User: I'm looking at an antibody Fv and want to learn what makes it suit its target, a cystatin domain-containing protein from Triticeae. These are the sequences.
Target: GKKWMGEEVMLAFEKYKEGKSQFKDVVDYGLDELQHQCFSMESDDHTFHHFNFTVKMKKSDGDWSSTPYFAEVKEIYGRKYYSCYELSSYDDGHCNACKN
Starting antibody, heavy chain (HC) then light chain (LC): VH: QVQLLQSGAELVRPGASVTLSCKASGYTSDKAIIHWVKQTPVRGLDWIGAFLVVYDRSASNQKVKGRAILTADKSSSTAYMELRSLTSEDSAVYYCTRHDLLTREYVWGTGTTVTVSS VL: DVLMTQTPLSLPVSLGGQASISCRSSQSLEDIYGNYHLEWYLQKPGQSPKLLIYKVSNRYSGVPDRFSGSGSGTDFTLKISRVETEDLGVYYCFQLYRKPFTFGGGTKLEIK

Predicted starting complex, target first:
């Protein structure tokens, strides 16, 4: 159900966050809202999901803030590939890769 | 080997809806795609859509967009296709076919005949 | 939609002879890894279709080696050597690369 989507976007976010100095003072974070999702099937062996979601984060001496992200979760021949990036003012909910 | 038991023949009137079922017997994995295929003498085989069990997601042919609803119930290993707003053009034999992405086992059901008659 | 054109529509053969069925797609069926998403099916009278060949040339489990598939790009061929009575029926190609996935129109294999 919807629980798995939350798990996937947070896995994608974890990979995006890894090693980046902009997150080094974050002491707590989690999924805030799953805003949009879409799905595409290219073939039996090629699928992907796109997600717009927000992550709430707390820095060591700050309040909680929420930041929007995009994630793509591909499954190609049984392997999953994750990508994630922070959304800017350009785009909220736009997904050109999902057809039908 | 998995077998697919499809629901029995349907005689329905134009404008009605029908729900067809496709039950997998034997062991099945979550790594499966259930395709639905329509067959008529005139047009041959037409792909209607697919349901991806692991994602609980479907994709469908634009020709049936909004009329075909593909679902599944994991607890009963049964896939469903609801076809709405039936016309005589929907009279056909409908097959389900299960593609197991883990074992690469491809199995077809025996088909369900739908007759739309006024 | 990807158009799948099969020829011939009807193919009479002698028992023990060879049959060759052509399938042409309106666009390439090759994915980014070089795999072609083209399948061949046989539907015998009164039966459900059954898979013969997947990804152009791979025989499905239990399919005799007298069935072979080949092709690339947009042109694909199914060959049957030493045709037997159990091979009679309608053969379909099917592309599984671009939605909506589409079948060819079929080729009826029959004895002369």
How does it sit?

Model: Numbering runs sequentially along each chain, so it isn't Kabat or IMGT. Every structure and binding outcome we discuss comes from computational prediction, not from a laboratory measurement. In the starting model, CDR-H2 lies along target strands: HC Leu52 packs against target Phe39 and Thr47, while HC Tyr55 reaches target Trp4, His49 and Glu75. CDR-H1 and CDR-H3 surround target Asp44 and Asp45. The light chain covers target Tyr77 on one side and target Met41 on the other.

User: Take HC p.Leu52Phe with HC p.Arg57Glu, both in CDR-H2. Leu52 packs on target Phe39 and Thr47; Arg57 packs on target Phe39 and hydrogen-bonds to target Gln37. Is predicted binding preserved in this mutant?

Model: Preserved and improved, by prediction, so both edits carry forward. Phe52 adds target Met41 to its contacts. Glu57 keeps target Phe39 but now hydrogen-bonds to target His36 and His49. An acidic side chain can pair well with histidines, which may help, though the two edits can't be separated.

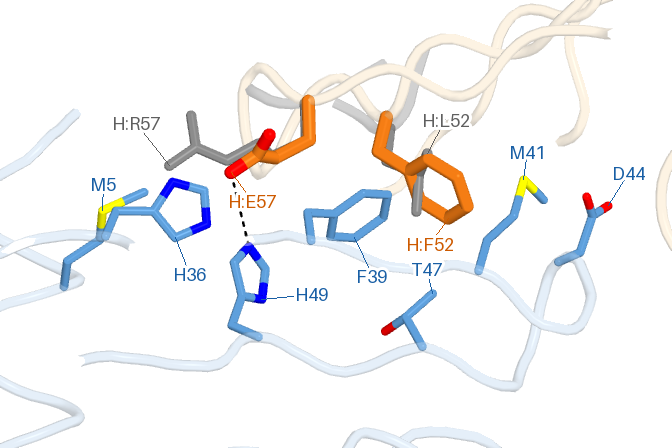
HC p.Leu52Phe and HC p.Arg57Glu, with old side chains in gray, new ones in orange and target Met5, His36, Phe39, Met41, Asp44, Thr47 and His49 in blue. These views use one predicted model apiece and draw its polar contacts as dashes; some don't hold up in repeat predictions, and the text doesn't count them.

User: Next, HC p.Val54Arg in CDR-H2 and LC p.Tyr33Glu in CDR-L1. Val54 has no lasting target contact; Tyr33 packs on target Ile76. I'm curious whether this mutant is predicted to hold the target more firmly than the best design so far.

Model: Yes, more firmly, according to the prediction, and it becomes the best design so far. Arg54 forms a salt bridge with target Glu75, and that pairing of opposite charges is a plausible source of the gain. LC Glu33 keeps only a slight contact with target Tyr77, so its own contribution is unclear.

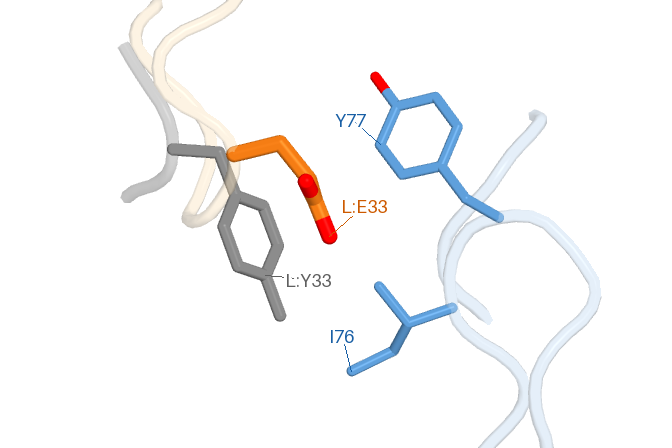
LC p.Tyr33Glu beside target Ile76 and Tyr77.

User: Now HC p.Ala50Ile in CDR-H2 plus HC p.Tyr106Asp in CDR-H3. Ala50 packs on target Met41, and Tyr106 only grazes target Asp44. Would you expect this to raise or lower binding?

Model: Lower it, most likely, and by a large margin in the prediction; the best design so far stays. Ile50 touches target Met41 and Asp44, but Asp106 touches nothing steadily. HC His35 and His99 both lose their hydrogen bonds to target Asp44, and HC Ala59 leaves target Met41. The bulkier Ile50 may be crowding this area.

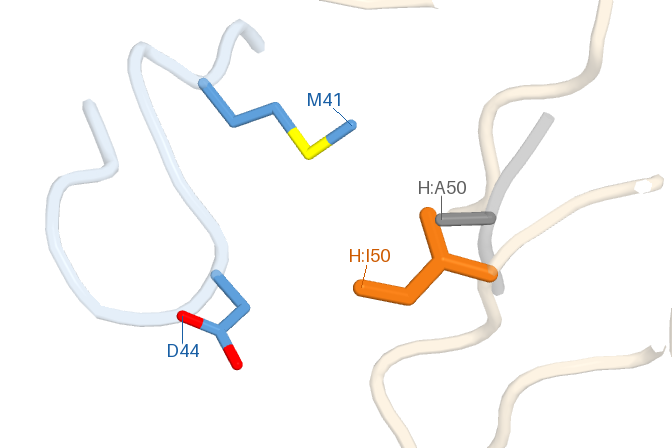
HC p.Ala50Ile beside target Met41 and Asp44.

User: What about HC p.Ile33Asp in CDR-H1 with LC p.Asp31Glu in CDR-L1? Ile33 packs on target Asp44, while LC Asp31 has a light contact with target Tyr77. Does the mutant show enhanced predicted affinity?

Model: No, the predicted affinity is greatly diminished, and neither edit is kept. The model can't place this mutant reliably, so there are no new contacts to interpret. One inference is that a negative Asp33 is unwelcome beside the negative target Asp44.

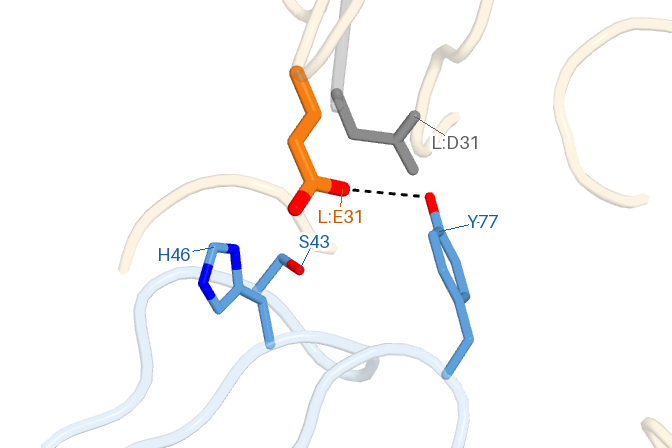
LC p.Asp31Glu with target Ser43, His46 and Tyr77.

User: Consider three edits: HC p.Phe52Trp and HC p.Tyr55Gln in CDR-H2, and LC p.Asp31Asn in CDR-L1. Phe52 packs on target Phe39, Met41 and Thr47. Tyr55 packs on target Trp4, Phe39 and His49 and hydrogen-bonds to target Glu75. LC Asp31 lightly touches target Tyr77. Can I order it without worrying about losing binding?

Model: No, binding likely drops, and the predicted fall is large. The best design so far is unchanged. Again the modelled placement is too uncertain to give contacts. Gln55 lacks tyrosine's aromatic ring, which could matter beside target Trp4 and Phe39, but the triple change hides each edit's share.

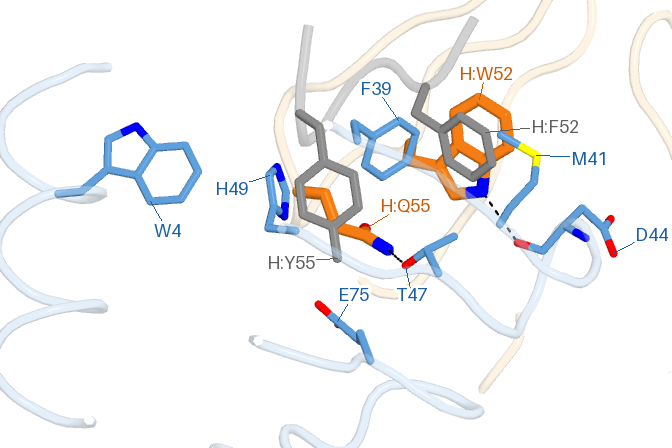
HC p.Phe52Trp and HC p.Tyr55Gln with target Trp4, Phe39, Met41, Asp44, Thr47, His49 and Glu75.

User: Then try HC p.Phe52Trp with two CDR-L3 edits, LC p.Tyr97Lys and LC p.Phe101Tyr. Phe52 has the same three contacts as before, LC Tyr97 brushes target Glu42, and LC Phe101 packs on target Met41 and Glu42. Is predicted binding preserved?

Model: No, it's predicted to be reduced, so the best design so far stands. Trp52 keeps all three contacts, Lys97 gains a salt bridge with target Glu42, and Tyr101 packs on target Met41 and Ser43 and hydrogen-bonds to the backbone of target Asp44. However, HC Ala50 loses target Met41 and LC Leu96 loses target Asp44. Those losses may outweigh the new polar contacts.

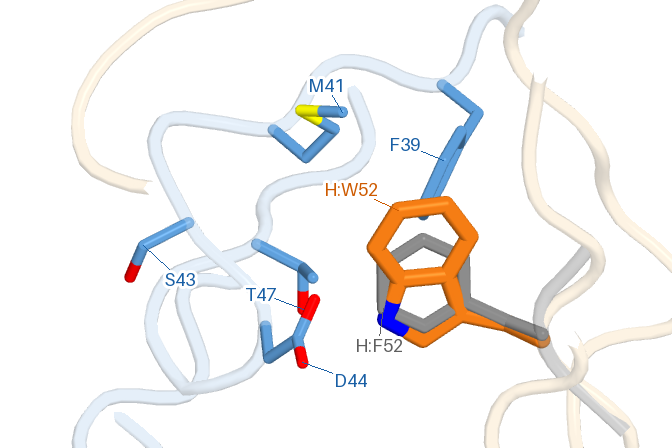
HC p.Phe52Trp with target Phe39, Met41, Ser43, Asp44 and Thr47.

User: HC p.Arg54Pro in CDR-H2 and HC p.Tyr106Glu in CDR-H3 come next. Arg54 holds the salt bridge with target Glu75; Tyr106 barely reaches target Asp44. Would this mutant be predicted to bind more firmly?

Model: No, far less firmly in the prediction, and the edits are dropped. Neither Pro54 nor Glu106 has a steady target contact, and HC Leu101 also loses target Asp44. Uncharged Pro54 can't replace the salt bridge, a likely part of the loss.

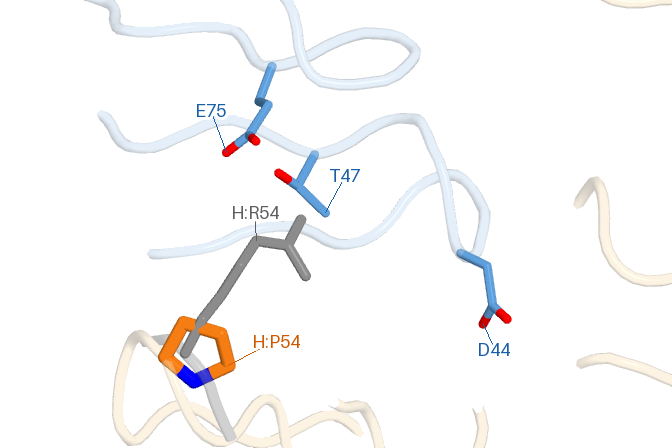
HC p.Arg54Pro with target Asp44, Thr47 and Glu75.

User: How about HC p.Phe52Ile and HC p.Ser58Ala in CDR-H2, with LC p.Lys99Ala in CDR-L3? Phe52 packs on target Phe39, Met41 and Thr47, Ser58 grazes target Phe39, and LC Lys99 packs on target Met41. Would that raise or lower expected binding?

Model: Neither; it would likely leave binding about unchanged, so the best design so far remains in place. Ile52 keeps target Phe39 and Met41 but drops Thr47. Ala58 still grazes target Phe39, and the backbone of LC Ala99 hydrogen-bonds to the backbone of target Glu42. HC Ile33 gains target Met41. Hydrophobic contact that persists at 52 may help explain the near tie.

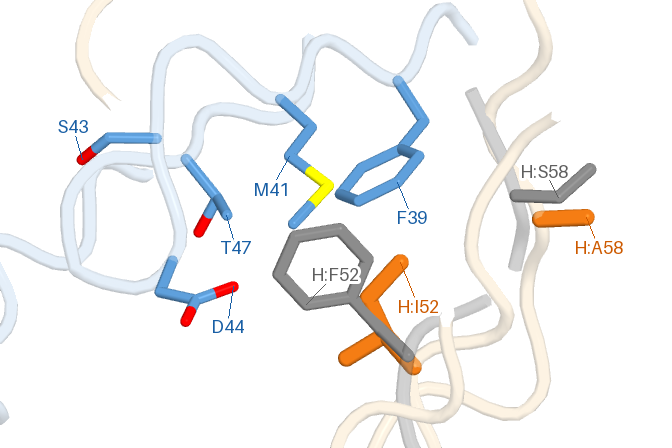
HC p.Phe52Ile and HC p.Ser58Ala with target Phe39, Met41, Ser43, Asp44 and Thr47.

User: On the light chain, consider p.Glu33Leu in CDR-L1 with p.Lys99Glu in CDR-L3. LC Glu33 touches target Tyr77 slightly, and LC Lys99 packs on target Met41. Is predicted affinity enhanced over the best design so far?

Model: No, it's diminished by a wide margin in the prediction, and the best design so far stays. The mutant has no dependable placement, so contacts don't explain why. Glu99 does reverse a charge in a region near target Glu42, a possible source of repulsion.

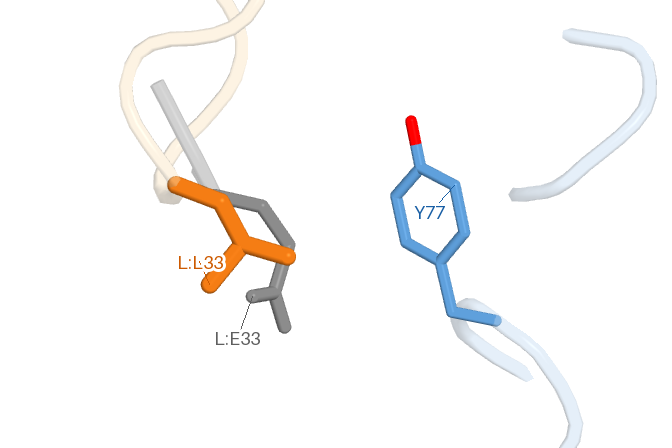
LC p.Glu33Leu laid onto the earlier design's pose, with target Tyr77.

User: Can I order HC p.Ile33Gln, in CDR-H1, together with LC p.Tyr97Ser, in CDR-L3, without losing predicted binding? Ile33 packs on target Asp44 and LC Tyr97 grazes target Glu42.

Model: No, binding likely drops, and neither edit is kept. Gln33 hydrogen-bonds to the backbone of target Asp44, and Ser97 lightly touches target Glu42 and Ser43. LC His37 gains contacts with target Asp44, Asp45 and Tyr77. Yet HC His35 and His99 lose their hydrogen bonds to target Asp44, and HC Ala50 leaves target Met41. The new polar contacts apparently don't compensate.

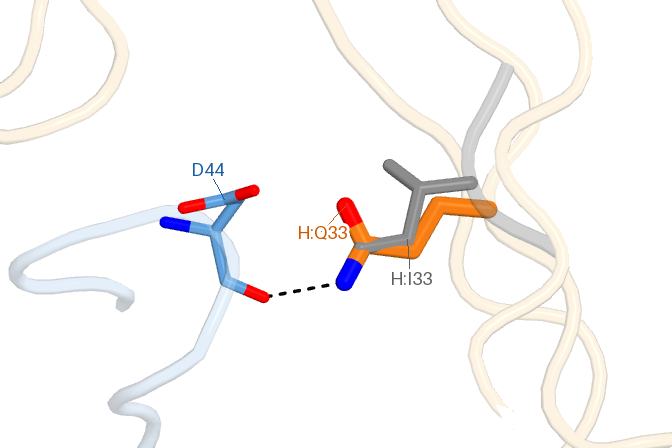
HC p.Ile33Gln beside target Asp44.

User: Let's turn to HC p.Leu101Lys and HC p.Tyr106Asn in CDR-H3, plus LC p.Lys99Asn in CDR-L3. Leu101 packs on target Asp44, Tyr106 just touches it, and LC Lys99 packs on target Met41. Is predicted binding preserved?

Model: No, it's reduced in the prediction, so the best design so far holds its place. Lys101 makes salt bridges with target Asp44 and Asp45, LC Asn99 keeps target Met41, and Asn106 has no steady contact. LC His37 gains target Asp44 and Asp45, but LC Glu39 comes near the like-charged target Asp44. HC Ile33 and His35 lose target Asp44, and HC Ala50 loses target Met41. Added charge pairing seems not to repay that rearrangement.

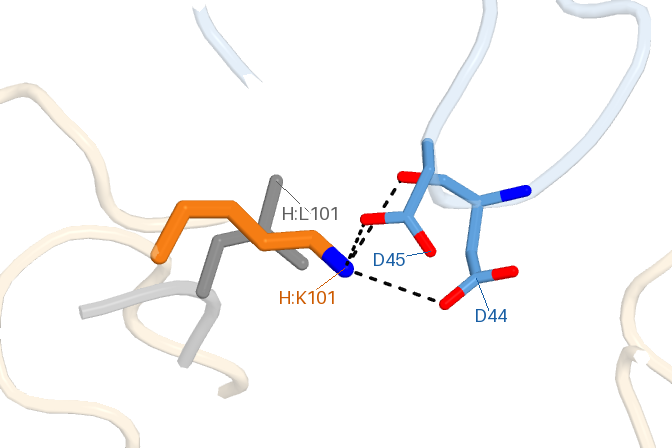
HC p.Leu101Lys with target Asp44 and Asp45.

User: I'd appreciate your insight on HC p.Tyr55Arg, in CDR-H2, with LC p.Lys99Asn, in CDR-L3. Tyr55 packs on target Trp4, Phe39 and His49 and hydrogen-bonds to target Glu75; LC Lys99 packs on target Met41. Is tighter binding predicted?

Model: No, the prediction is for less firm binding, and the best design so far is retained. Arg55 keeps target Phe39, hydrogen-bonds to target Thr47 and forms a salt bridge with target Glu75, but HC Arg54 loses its own. LC Asn99 only skims target Ser40, Met41 and Glu42. HC Lys65 gains target Asn100, while HC Leu101 and LC Leu96 lose target Asp44. Arg55 may simply take over a charge partner already in use, at the cost of aromatic packing.

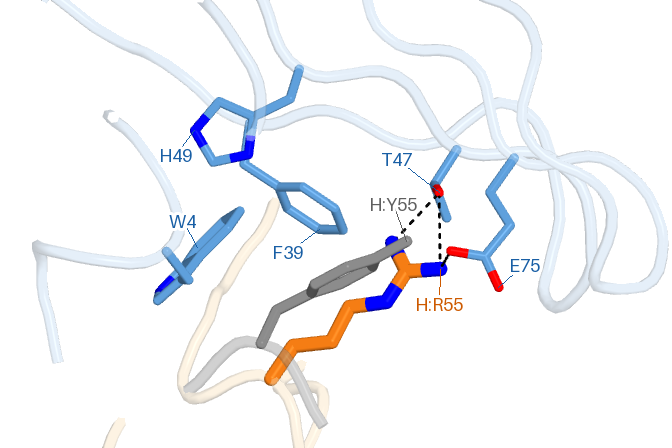
HC p.Tyr55Arg with target Trp4, Phe39, Thr47, His49 and Glu75.

User: Next are HC p.Phe52Leu, which restores the starting residue, and HC p.Ser58Ile, both in CDR-H2, with LC p.Tyr97Phe in CDR-L3. Phe52 packs on target Phe39, Met41 and Thr47; Ser58 grazes target Phe39; LC Tyr97 grazes target Glu42. Would you expect binding to rise or fall?

Model: Rise, most likely: the prediction is better, and all three edits carry forward. Leu52 packs on target Phe39 alone, while Ile58 and LC Phe97 keep only slight contacts. HC Ile33 gains target Met41. The contacts don't fully explain the improvement, and no single edit can claim it.

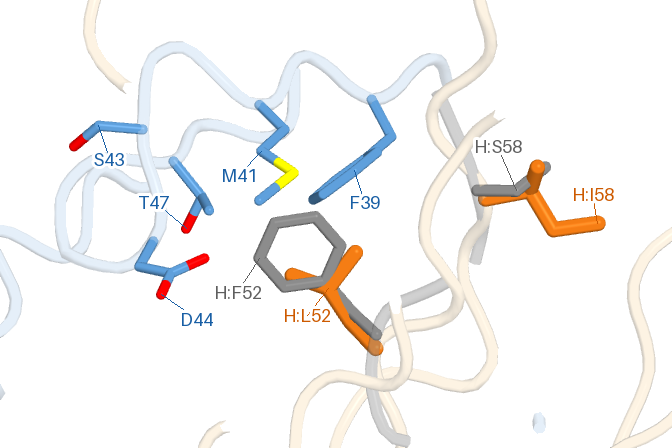
HC p.Phe52Leu and HC p.Ser58Ile with target Phe39, Met41, Ser43, Asp44 and Thr47.

User: From there, take HC p.Leu52Pro and HC p.Ala59Met in CDR-H2, with LC p.Phe101Tyr in CDR-L3. Leu52 packs on target Phe39, Ala59 on target Met41, and LC Phe101 on target Met41 and Glu42. Does this mutant show enhanced predicted affinity?

Model: No, predicted affinity is much diminished, and the best design so far stays. The model gives no reliable arrangement from which to read contacts. Met59 is much larger than alanine and could crowd target Met41, but that remains a guess among three edits.

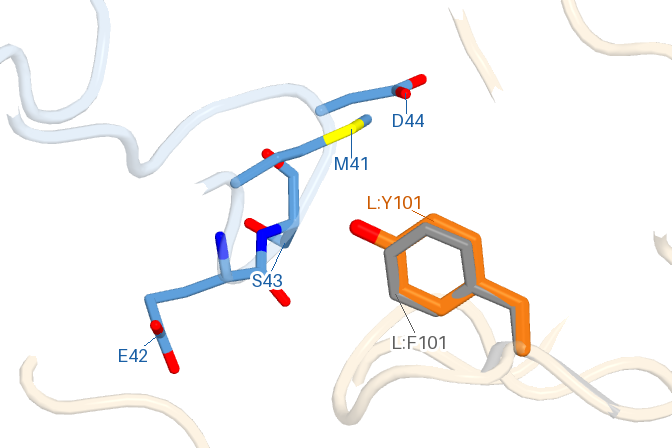
LC p.Phe101Tyr laid onto the earlier design's pose, with target Met41, Glu42, Ser43 and Asp44.

User: Could I order HC p.Leu52Ile and HC p.Tyr55Val, in CDR-H2, with HC p.Leu101Pro, in CDR-H3, and expect binding to hold? Leu52 packs on target Phe39, Tyr55 on target Trp4, Phe39 and His49 with a hydrogen bond to target Glu75, and Leu101 on target Asp44.

Model: No, binding likely drops, with a large predicted loss; none of these edits is kept. Ile52 adds target Met41. Val55 keeps the packing but not the hydrogen bond to target Glu75, and Pro101 has no steady contact. HC Arg54 now hydrogen-bonds to target Thr47 and packs on Glu75. LC Lys55 gains a salt bridge with target Asp45 as HC Arg104 loses one. Nonpolar Val55 can't supply tyrosine's polar contact, which may contribute.

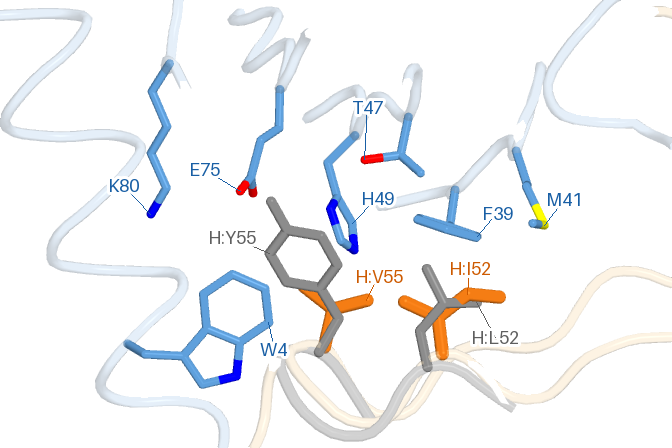
HC p.Leu52Ile and HC p.Tyr55Val with target Trp4, Phe39, Met41, Thr47, His49, Glu75 and Lys80.

User: What of HC p.Leu52Met in CDR-H2 with LC p.Leu96Val in CDR-L3? Leu52 packs on target Phe39, and LC Leu96 packs on target Asp44. Is predicted binding preserved?

Model: No, it's strongly reduced in the prediction, and the best design so far remains. Met52 touches target Phe39 and Thr47, but HC Tyr55 loses target Phe39. LC Val96 only brushes target Glu42 and Ser43. Valine's smaller side chain may be too short to keep the packing on target Asp44.

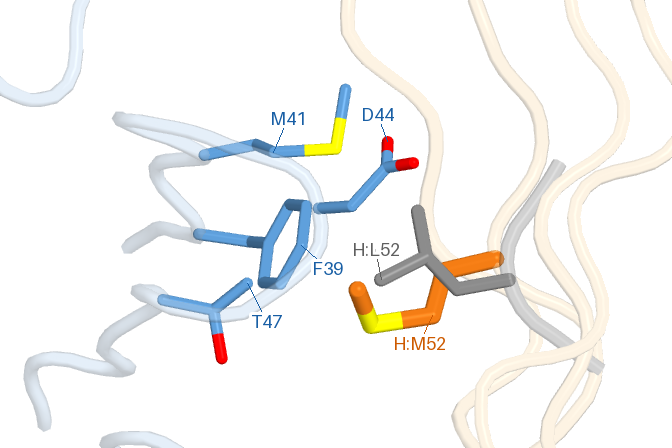
HC p.Leu52Met with target Phe39, Met41, Asp44 and Thr47.

User: I'm also curious about HC p.Arg54Lys, in CDR-H2, with LC p.Phe97Lys, in CDR-L3. Arg54 has its salt bridge with target Glu75, and LC Phe97 grazes target Glu42. Is firmer binding predicted?

Model: No, less firm, so the best design so far is kept. Lys54 preserves the salt bridge but sits near target Lys80, where like charges may repel. LC Lys97 still only grazes target Glu42. LC Lys99 gains a hydrogen bond to the backbone of target Met41, while HC Tyr55 loses target Phe39 and LC Leu96 loses target Asp44.

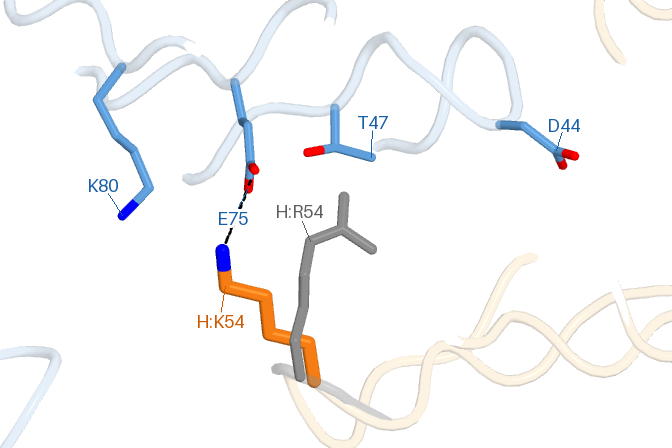
HC p.Arg54Lys with target Asp44, Thr47, Glu75 and Lys80.

User: And HC p.Tyr55Lys, in CDR-H2, with HC p.Tyr106His, in CDR-H3? Tyr55 packs on target Trp4, Phe39 and His49 and hydrogen-bonds to target Glu75; Tyr106 barely meets target Asp44. Raise or lower expected binding?

Model: Lower it, most likely, and by a lot in the prediction; the edits aren't carried forward. Lys55 forms a salt bridge with target Glu75 and packs on target Phe39 and Thr47, but contact with target Trp4 and His49 is gone. His106 has no steady contact. A charge at 55 seems a poor substitute for tyrosine's aromatic surface.

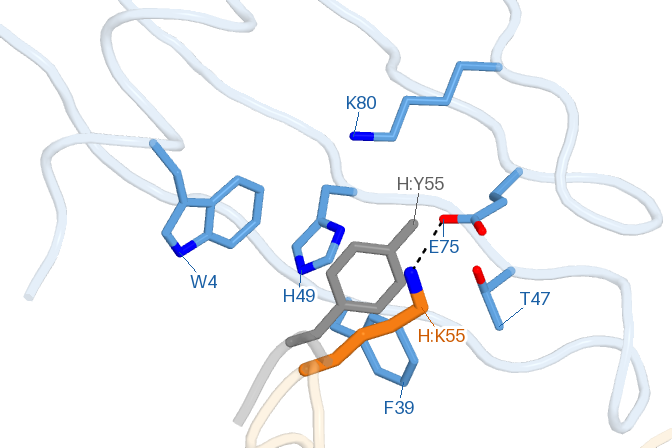
HC p.Tyr55Lys with target Trp4, Phe39, Thr47, His49, Glu75 and Lys80.

User: So which design is the overall best?

Model: It's the mutant that restores HC Leu52 and adds HC Ile58 and LC Phe97, on top of HC Arg54, HC Glu57 and LC Glu33. It is predicted to bind far better than the starting antibody.
Best design, heavy chain then light chain: VH: QVQLLQSGAELVRPGASVTLSCKASGYTSDKAIIHWVKQTPVRGLDWIGAFLVRYDEIASNQKVKGRAILTADKSSSTAYMELRSLTSEDSAVYYCTRHDLLTREYVWGTGTTVTVSS VL: DVLMTQTPLSLPVSLGGQASISCRSSQSLEDIEGNYHLEWYLQKPGQSPKLLIYKVSNRYSGVPDRFSGSGSGTDFTLKISRVETEDLGVYYCFQLFRKPFTFGGGTKLEIK

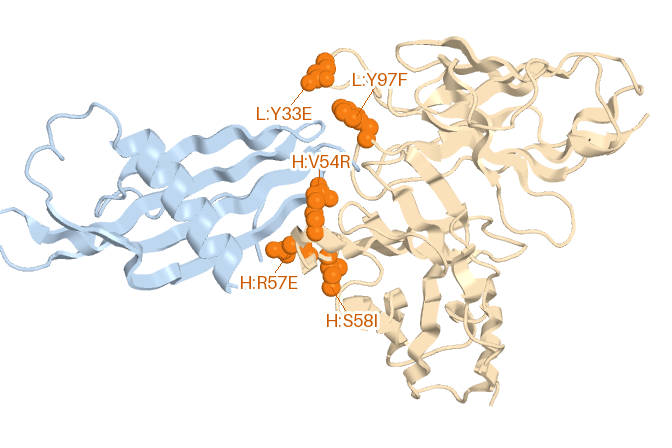
The whole final complex, with the target in pale blue, the binder in pale orange and the side chains that differ from the start as orange spheres.

User: What does this target want from a binder?

Model: Every mutant combines edits, so these are leanings, not proof for single residues. In CDR-H2, the predictions favor Tyr55, which combines aromatic packing on target Trp4, Phe39 and His49 with a hydrogen bond to target Glu75; Gln, Arg, Val and Lys there all appear in losing mutants. They favor Arg54 for target Glu75, and Glu57 near target His49. Position 52 wants a hydrophobic side chain against target Phe39: Leu and Phe both appear in improved designs, and Ile in one near tie, but Trp, Met and Pro only in losing ones. Small Ala50 and Ala59 suit target Met41.

Around target Asp44, keep HC Ile33, His35, His99 and Leu101, with HC Arg104 facing target Asp45. Extra polar or charged contacts there don't reliably compensate for disturbing that group. HC Tyr106 touches little, yet all four replacements occur in losing mutants, so leave it alone.

On the light chain, keep Asp31 and Asn35 near target Tyr77, Leu96 on target Asp44, and Phe101 on target Met41 and Glu42. Glu33 and Phe97 belong to improved designs, though their own effects are unresolved. Lys99 is less clear: Ala appears in the near tie, Asn and Glu in losing mutants. Above all, avoid gaining one salt bridge at the expense of the surrounding packing.